# A nanobody interface on dihydroneopterin aldolase

A glycine with an accessible backbone lies at the centre of this site on dihydroneopterin aldolase from Halobacteriales. Helices, strands and loops surround it with a mixture of aromatic and polar side chains.

Target: MEPTTRDAACFEAGIKFGALYHQFAGTPVSPESADSLERAIEESIENQPSCESVEVDILTDKLEDEIEHGYTELTGRYMEVEIVIDHEGTEVVTKMEMEDGYPLMKIESVRKE

Starting nanobody (VHH): EVQLLESGGGEVQPGGSLRLSCAASGFTISEVQNSWYRQAPGKQREWVSTIFISGATIYAESVKGRFTISRDNAKNTLYLQMSSLRAEDTAVYYCATYSPGFGFGDPDGNYYWGQGTLVTVKP

Co-folded model of the target and the binder:
């Protein structure tokens, strides 16, 4: 059985999210640098093929609880992410947020156009 | 073997400029994020700037507008251009790299550090 366009679009979404997380996890971040970091992440991933949009929200209130030396290291605990993929007419929306202590990535919707 | 060798430190007058270099070996600098940190005498090490695989950059507020991080992939070298230097910029400057792990939890990769180069801004 040949993979469908839907299968390929969902696979692309997973690749983009894995690339986002592993490229930017461990980055020093502070409440003051959060806006710049959000834009750096969004720009880096949106520039890739099939990527319609990336929205990153760094949760500065949570950063303030963890900072000891003016910064902490970015992890999934401190951010929420939405990635929208349009691959050959199929749209995939994915989101990441903390669930039960884990930064969980989910496919929210898949739509043909 | 991963190695990072900083150079370019020295003494400078207030308002002056210096360019720090960090020569990397054992890995390709463009495949990971790279950072500069500094540590003033008697102080904790603090983050200065980061350049990402994509080429995007971020800066600590205290140096934004005065310092520029960059890299030369052909030379496998990280740079920090410092300008408008102030006495509070006096510190040992370290380059560092983070090689990420595979998980989605807390960072589980490896950090590698250079030996540091001293920058002294005269009073």
């Amino acid at each position: 059985m040949e993979p469908t366009t839907r299968d390929a679009a969902c696979f692309e979404a997973g690749i983009k999210f894995g690339a986002l997380y592993h490229q930017f996890a461990g980055t020093p971040v502070s409440p003051e640098s959060a806006d710049s970091l959000e834009r750096a992440i969004e720009e880096s991933i949106e520039n890739q093929p099939s990527c319609e949009s990336v929205e990153v929200d760094i949760l500065t209130d949570k950063l303030e609880d963890e900072i000891e030396h003016g910064y902490t290291e970015l992890t999934g605990r401190y951010m929420e992410v939405e990635i929208v993929i349009d691959h050959e007419g199929t749209e995939v929306v994915t989101k990441m947020e903390m669930e039960d202590g884990y930064p969980l990535m989910k496919i929210e919707s898949v739509r043909k156009e | 073997e991963v190695q990072l060798l900083e150079s370019g430190g020295g003494e400078v007058q207030p308002g002056g400029s210096l360019r720090l270099s960090c020569a990397a070996s054992g890995f390709t600098i463009s495949e990971v994020q790279n950072s500069w940190y500094r540590q003033a005498p008697g102080k904790q090490r603090e983050w200065v700037s980061t350049i990402f695989i994509s080429g995007a950059t971020i800066y600590a507020e205290s140096v934004k507008g005065r310092f520029t991080i960059s890299r030369d992939n052909a030379k496998n070298t990280l740079y920090l251009q410092m300008s408008s230097l102030r006495a509070e910029d006096t510190a040992v400057y370290y380059c560092a790299t983070y090689s990420p792990g595979f998980g989605f939890g807390d960072p589980d990769g490896n950090y590698y550090w250079g030996q540091g180069t001293l920058v002294t801004v005269k009073p």

All structures and binding outcomes here are predictions drawn from modelled interfaces, not measurements. Numbering is sequential along each chain and follows no antibody scheme. Each mutant is built from and compared with the template, meaning the best design so far.

## The starting interface

The central glycine is target G26. Binder Y98 and P107 rest against it, while binder Y111 hydrogen-bonds to its backbone and touches target E73. Also in CDR3, F104 lies against target F17, Y21 and H22, and binder D106 forms a salt bridge with target R77. Q33 in CDR1 hydrogen-bonds to target Q23, A25 and T27. CDR2 covers the helical surface around target L37 and A40, and framework residues Y37 and W47 meet target P28 and Y71.

## The CDR3 tip and the CDR2 flank

The G105F mutation is predicted to compromise affinity for the target. In the template, the backbone of this CDR3 glycine hydrogen-bonds to target Y21. The mutant cannot be placed with confidence, so its contacts are unknown, but a bulky residue may disturb the loop shape behind that bond.

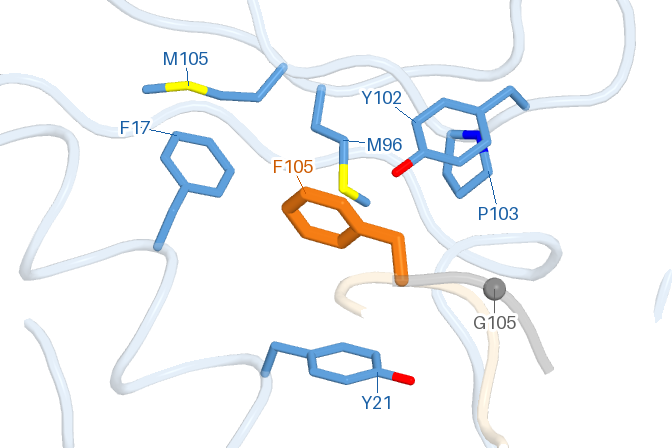
G105F is shown with the old residue in gray, the new side chain in orange and target residues, including F17, Y21, Y102 and P103, in blue. Each close-up shows one of several predicted models, with close polar atoms joined by dashes; only those that persist from model to model count as bonds in the text.

With F104L, the modelled interaction is essentially undisturbed. Leucine keeps the contacts with target F17 and Y21, exchanges target H22 for Y102, and bonds to Y21 through its backbone. This patch appears to accept a hydrophobic side chain without a ring. With no clear gain, the template keeps F104.

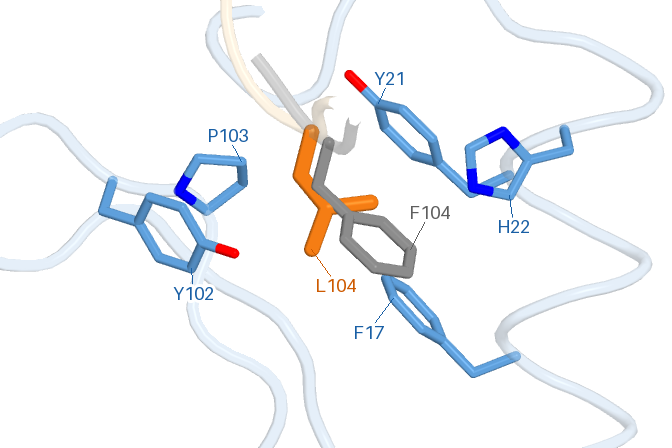
F104L is shown with target F17, Y21, H22, Y102 and P103.

If A56F is made in this binder, predicted binding goes down. The alanine in CDR2 sits against target A40 on a helix, and the mutant has no reliable pose. Such a close fit between small residues may leave no room for a phenyl ring.

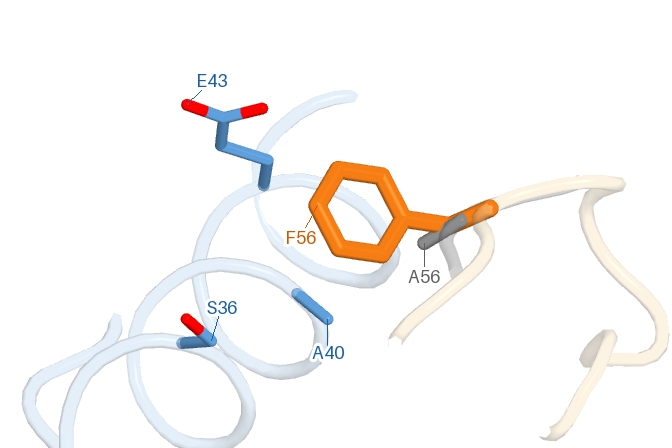
A56F is shown with target S36, A40 and E43.

## CDR3 beside target G26 and E73

The binder bearing Y111I is predicted to underperform the template. Tyrosine reaches the backbone of target G26 with a hydrogen bond and lies against target E73. The shorter, nonpolar isoleucine side chain cannot supply that bond, a plausible cause that the mutant's uncertain placement leaves unconfirmed.

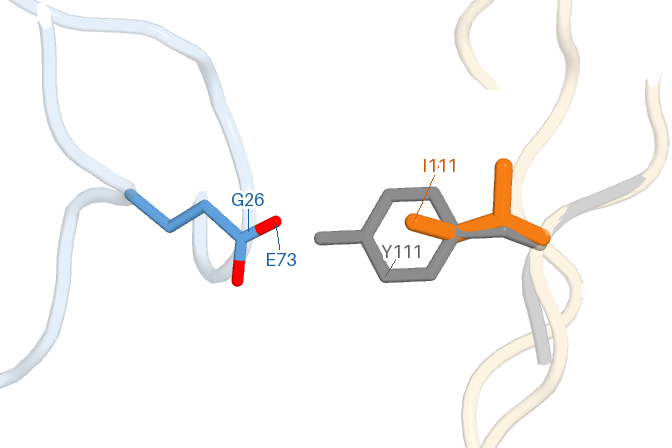
Y111I is laid onto the earlier design's pose, beside target G26 and E73.

The Y111R mutation greatly boosts predicted affinity. Arginine retains the hydrogen bond to the target G26 backbone and turns simple contact with target E73 into a salt bridge. Binder P100 also comes to touch target H22. A long, positively charged donor seems well matched to a backbone carbonyl with a carboxylate nearby. This mutant becomes the template.

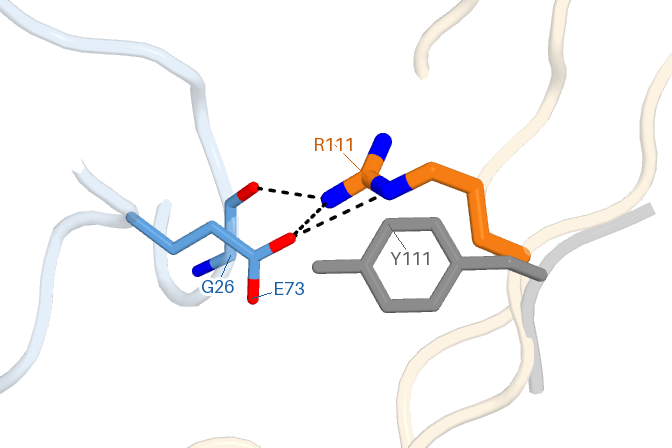
Y111R is shown with target G26 and E73.

## CDR3 between target Y21 and R77

Due to G105F, now in the template carrying R111, the computed interaction is severely undermined. Glycine again provides a backbone bond to target Y21, and the mutant again lacks a trustworthy pose. The salt bridge at binder position 111 evidently does not make this substitution tolerable.

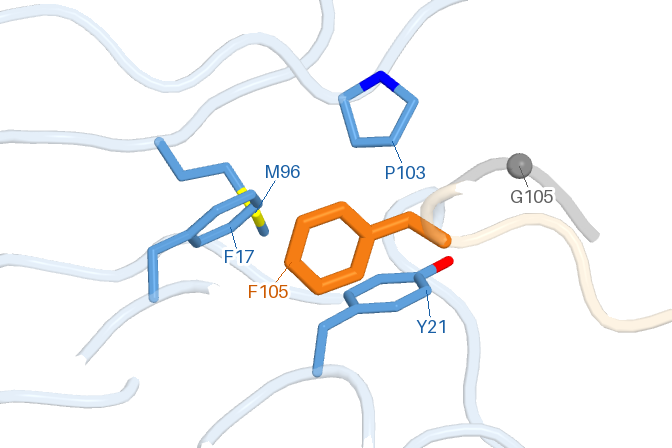
G105F is laid onto the earlier design's pose, near target F17, Y21, M96 and P103.

If F104W+G105F is introduced, predicted binding goes down. Like F104 in this template, W104 touches target F17, G18 and Y21, and it adds target M105. Binder F105 meets target Y102 and P103. Both substituted positions lose their backbone bonds to target Y21, however, which may outweigh the added nonpolar contact. The result is consistent with the losses from G105F alone.

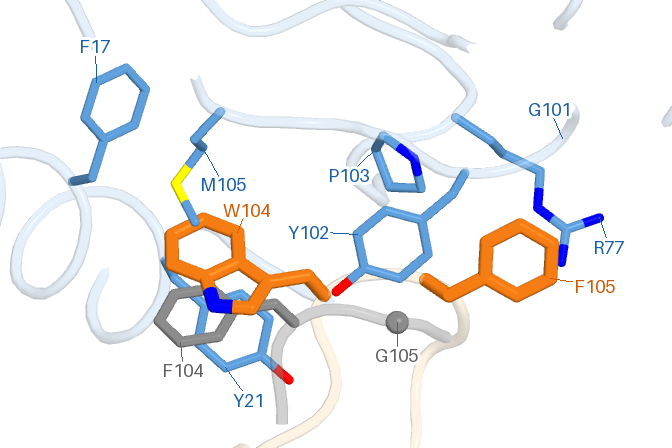
F104W+G105F is shown with target residues including F17, Y21, Y102, P103 and M105.

The binder bearing P107F falls far short of the template in predicted binding. Phenylalanine keeps the proline's contacts with target G26 and T75 and adds E73, while binder Q33 and Y98 gain contacts with target A25. These contacts do not explain the loss. Proline's restricted backbone may help hold CDR3 in shape.

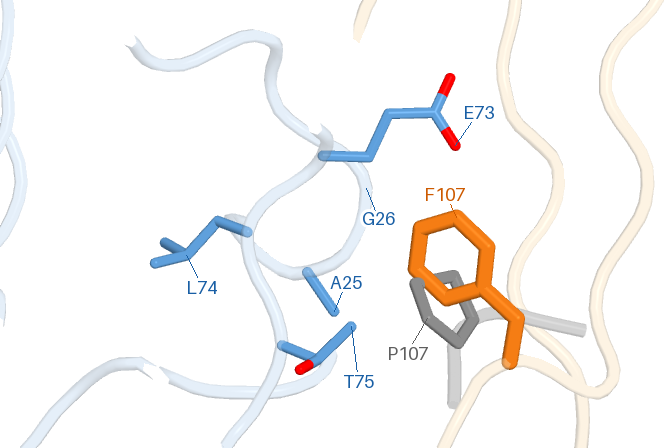
P107F is shown with target A25, G26, E73, L74 and T75.

The V32L+F104W mutation is expected to spare affinity. Binder position 32 makes no lasting target contact with either side chain. W104 stays on target F17 and Y21, leaves G18 and reaches M96, P103 and M105. Backbone bonds to target Y21 disappear at binder positions 104 and 105, but binder G103 forms one. Gains and losses may balance, and neither substitution is carried forward from this mutant.

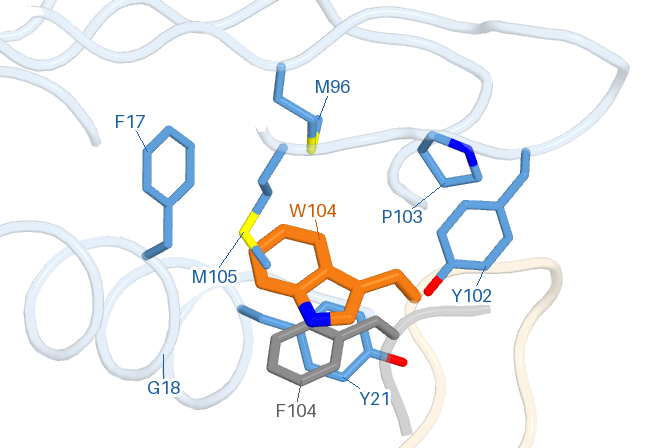
F104W is shown with target residues including F17, Y21, M96, P103 and M105.

Due to D106G, the modelled interaction is undermined. The salt bridge to target R77 vanishes, and glycine makes no stable contact in its place. Its neighbours also suffer: binder F104 leaves target G18, binder G105 loses its bond to target Y21, and binder P107 leaves target G26. The aspartate probably both pairs a charge and steadies the loop.

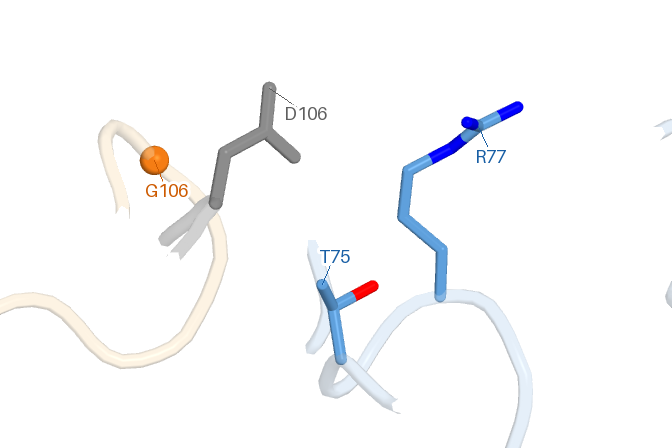
D106G is shown with target T75 and R77.

## CDR1, CDR2 and the CDR3 tip

If Q33Y+F104Y is made, predicted binding drops sharply. In the template, Q33 hydrogen-bonds to target T27 and the backbone of target Q23, while binder F104 occupies the patch at target F17 and Y21. No dependable pose emerges for the mutant. Since position 104 tolerates other hydrophobic residues, loss of the glutamine's bonds is the likelier cause, but neither substitution is tested alone.

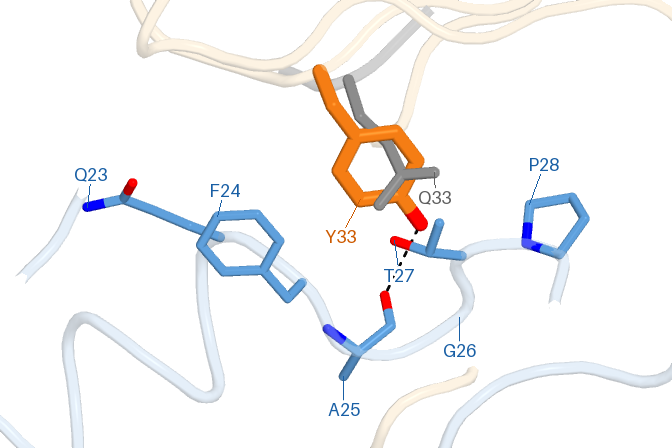
Q33Y is shown with target residues Q23 through P28.

The binder bearing Y59R is predicted to perform like the template. Either side chain at this CDR2 position only grazes target S33. Binder E61 gains contact with target E32, as does binder F104 with target Y102. Meanwhile, binder S54 and K64 lose their hydrogen bonds to target S44 and S36, respectively. The position appears peripheral, and Y59 is retained.

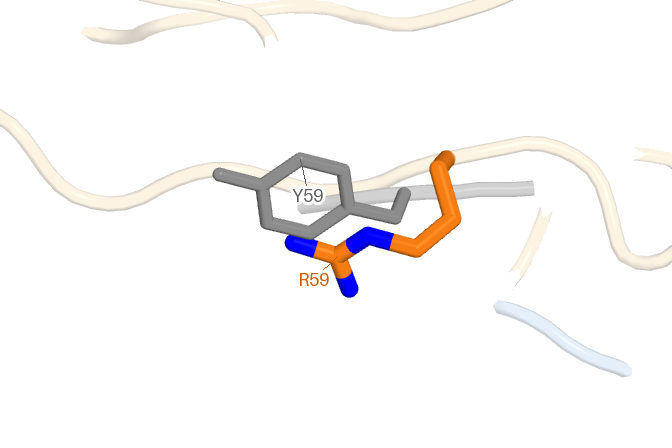
Y59R is shown with no target residue close enough to be drawn.

The V32L+I53P mutation boosts predicted affinity. L32, like the valine, has no persistent target contact, and P53 lies against target Q23 as the isoleucine does. The new contact is remote, a hydrogen bond from the backbone of binder G105 to target T75. Proline may stiffen CDR2, or leucine may adjust packing within the binder, but their effects are not separated. Both substitutions enter the template.

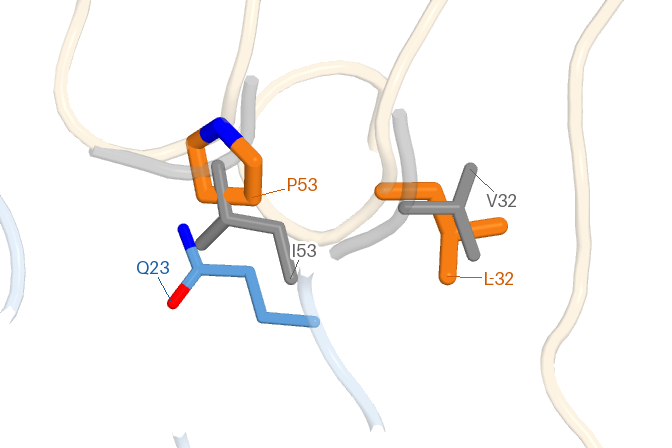
V32L+I53P is shown with target Q23.

Due to P53Y+D106K, the computed interaction is severely undermined. Y53 still touches target Q23, but binder K106 loses the salt bridge to target R77 and only brushes target T75. Binder F52 shifts from target A40 to Q23, and binder P107 leaves target G26. Placing a positive charge near an arginine is a plausible cause, in line with D106G, although removing the proline may contribute.

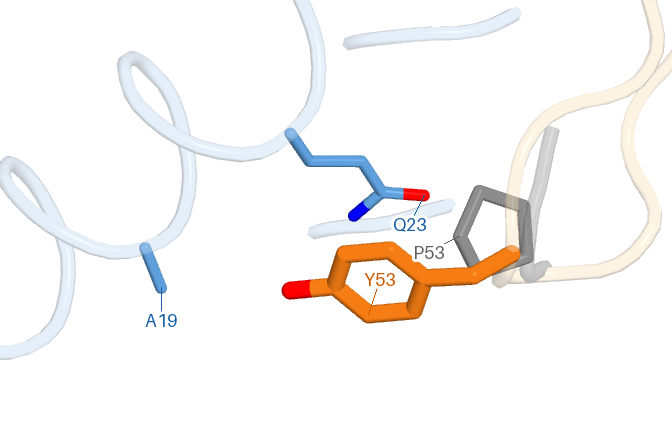
P53Y is shown with target A19 and Q23.

If F104W is made alone, predicted binding stays put. Tryptophan keeps target F17 and Y21 and trades target H22 and P103 for M96 and M105. Its backbone bond moves from target Y21 to G76, while binder G103 replaces G105 in bonding to target Y21. The larger ring seems to rearrange contacts without net benefit, so F104 stays.

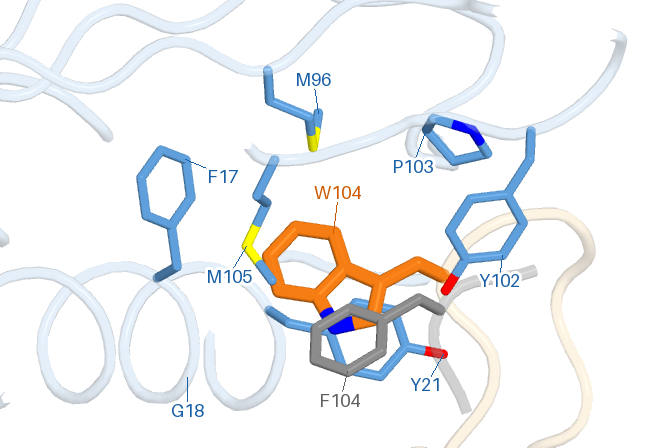
F104W is shown with target residues including F17, G18, Y21, M96 and M105.

The binder bearing I29V roughly matches the template in predicted binding. Neither side chain at this CDR1 position holds a target contact, which probably explains the indifference. Binder Q33 gains a bond to the backbone of target A25 without evident benefit, and the substitution is not kept.

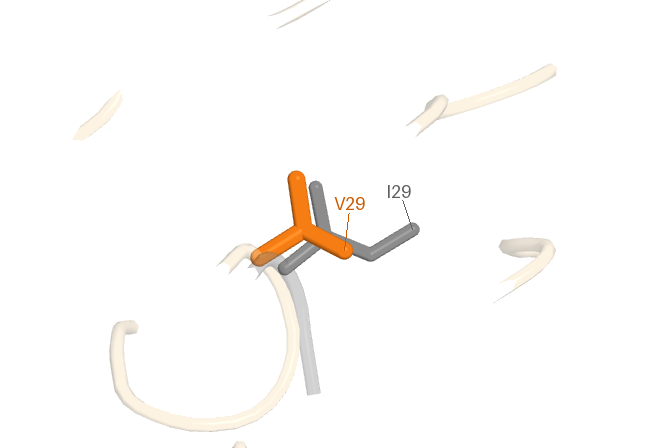
I29V is shown with no target residue near enough to appear.

## Around target G26

The Y98F mutation compromises predicted affinity. The ring in CDR3 stays against target G26 and adds A25, but binder G105 loses its bond to target T75, and binder P107 leaves target G26. The tyrosine shows no hydrogen bond to the target, so its hydroxyl may act indirectly by supporting the shape of CDR3.

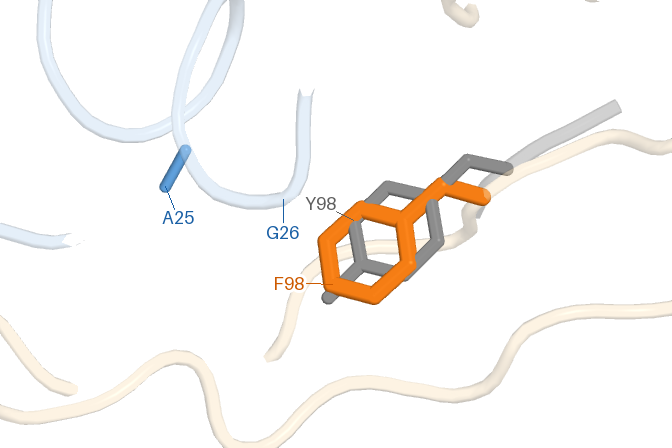
Y98F is shown with target A25 and G26.

Due to Q33R+R111I, the modelled interaction is undermined. R33 keeps the glutamine's bonds to target Q23 and T27 and adds bonds to the backbone of target A25 and G26. Binder I111, however, loses both the bond to target G26 and the salt bridge with E73, and binder Y98 also leaves G26. The earlier Y111I result points toward position 111, but the separate effect of Q33R is unknown.

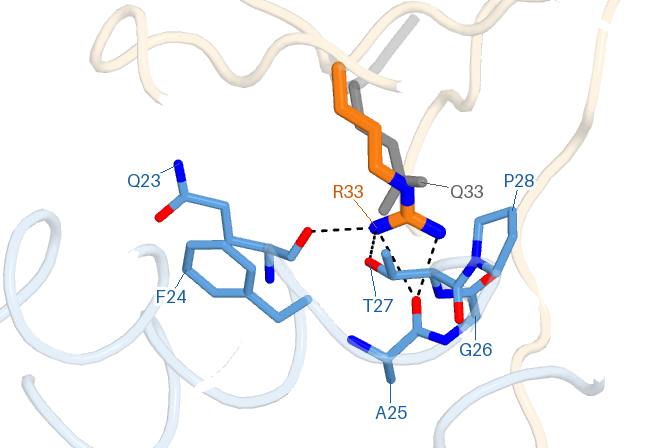
Q33R is shown with target residues Q23 through P28.

## The whole interface

The best design carries V32L+I53P+Y111R. Its predicted binding is far better than that of the starting nanobody, and its interface is modelled with moderate confidence.

Final nanobody: EVQLLESGGGEVQPGGSLRLSCAASGFTISELQNSWYRQAPGKQREWVSTIFPSGATIYAESVKGRFTISRDNAKNTLYLQMSSLRAEDTAVYYCATYSPGFGFGDPDGNRYWGQGTLVTVKP

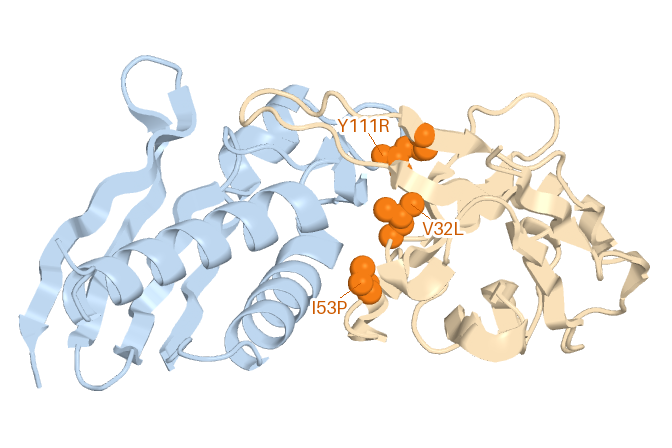
The final complex is shown with the target in pale blue, the binder in pale orange and the side chains that differ from the start as orange spheres.

The predictions favor a CDR3 that complements the target's charges and bonds to its accessible backbone. Arginine at binder position 111 serves both target E73 and G26, and aspartate at binder position 106 pairs with target R77. Binder G105, P107 and Y98 are each preferred to phenylalanine, probably because they preserve the loop's shape. Binder position 104 is more permissive, with phenylalanine, leucine and tryptophan faring similarly against target F17 and Y21.

Outside CDR3, the predictions favor a small residue at binder position 56 and the combination of L32 with P53. More tentatively, they support a hydrogen-bonding glutamine at position 33, while the substitutions tried at 29 and 59 matter little. They argue against bulky rings at binder positions 56, 105 and 107, removal of the acid at 106, and a short nonpolar side chain at 111.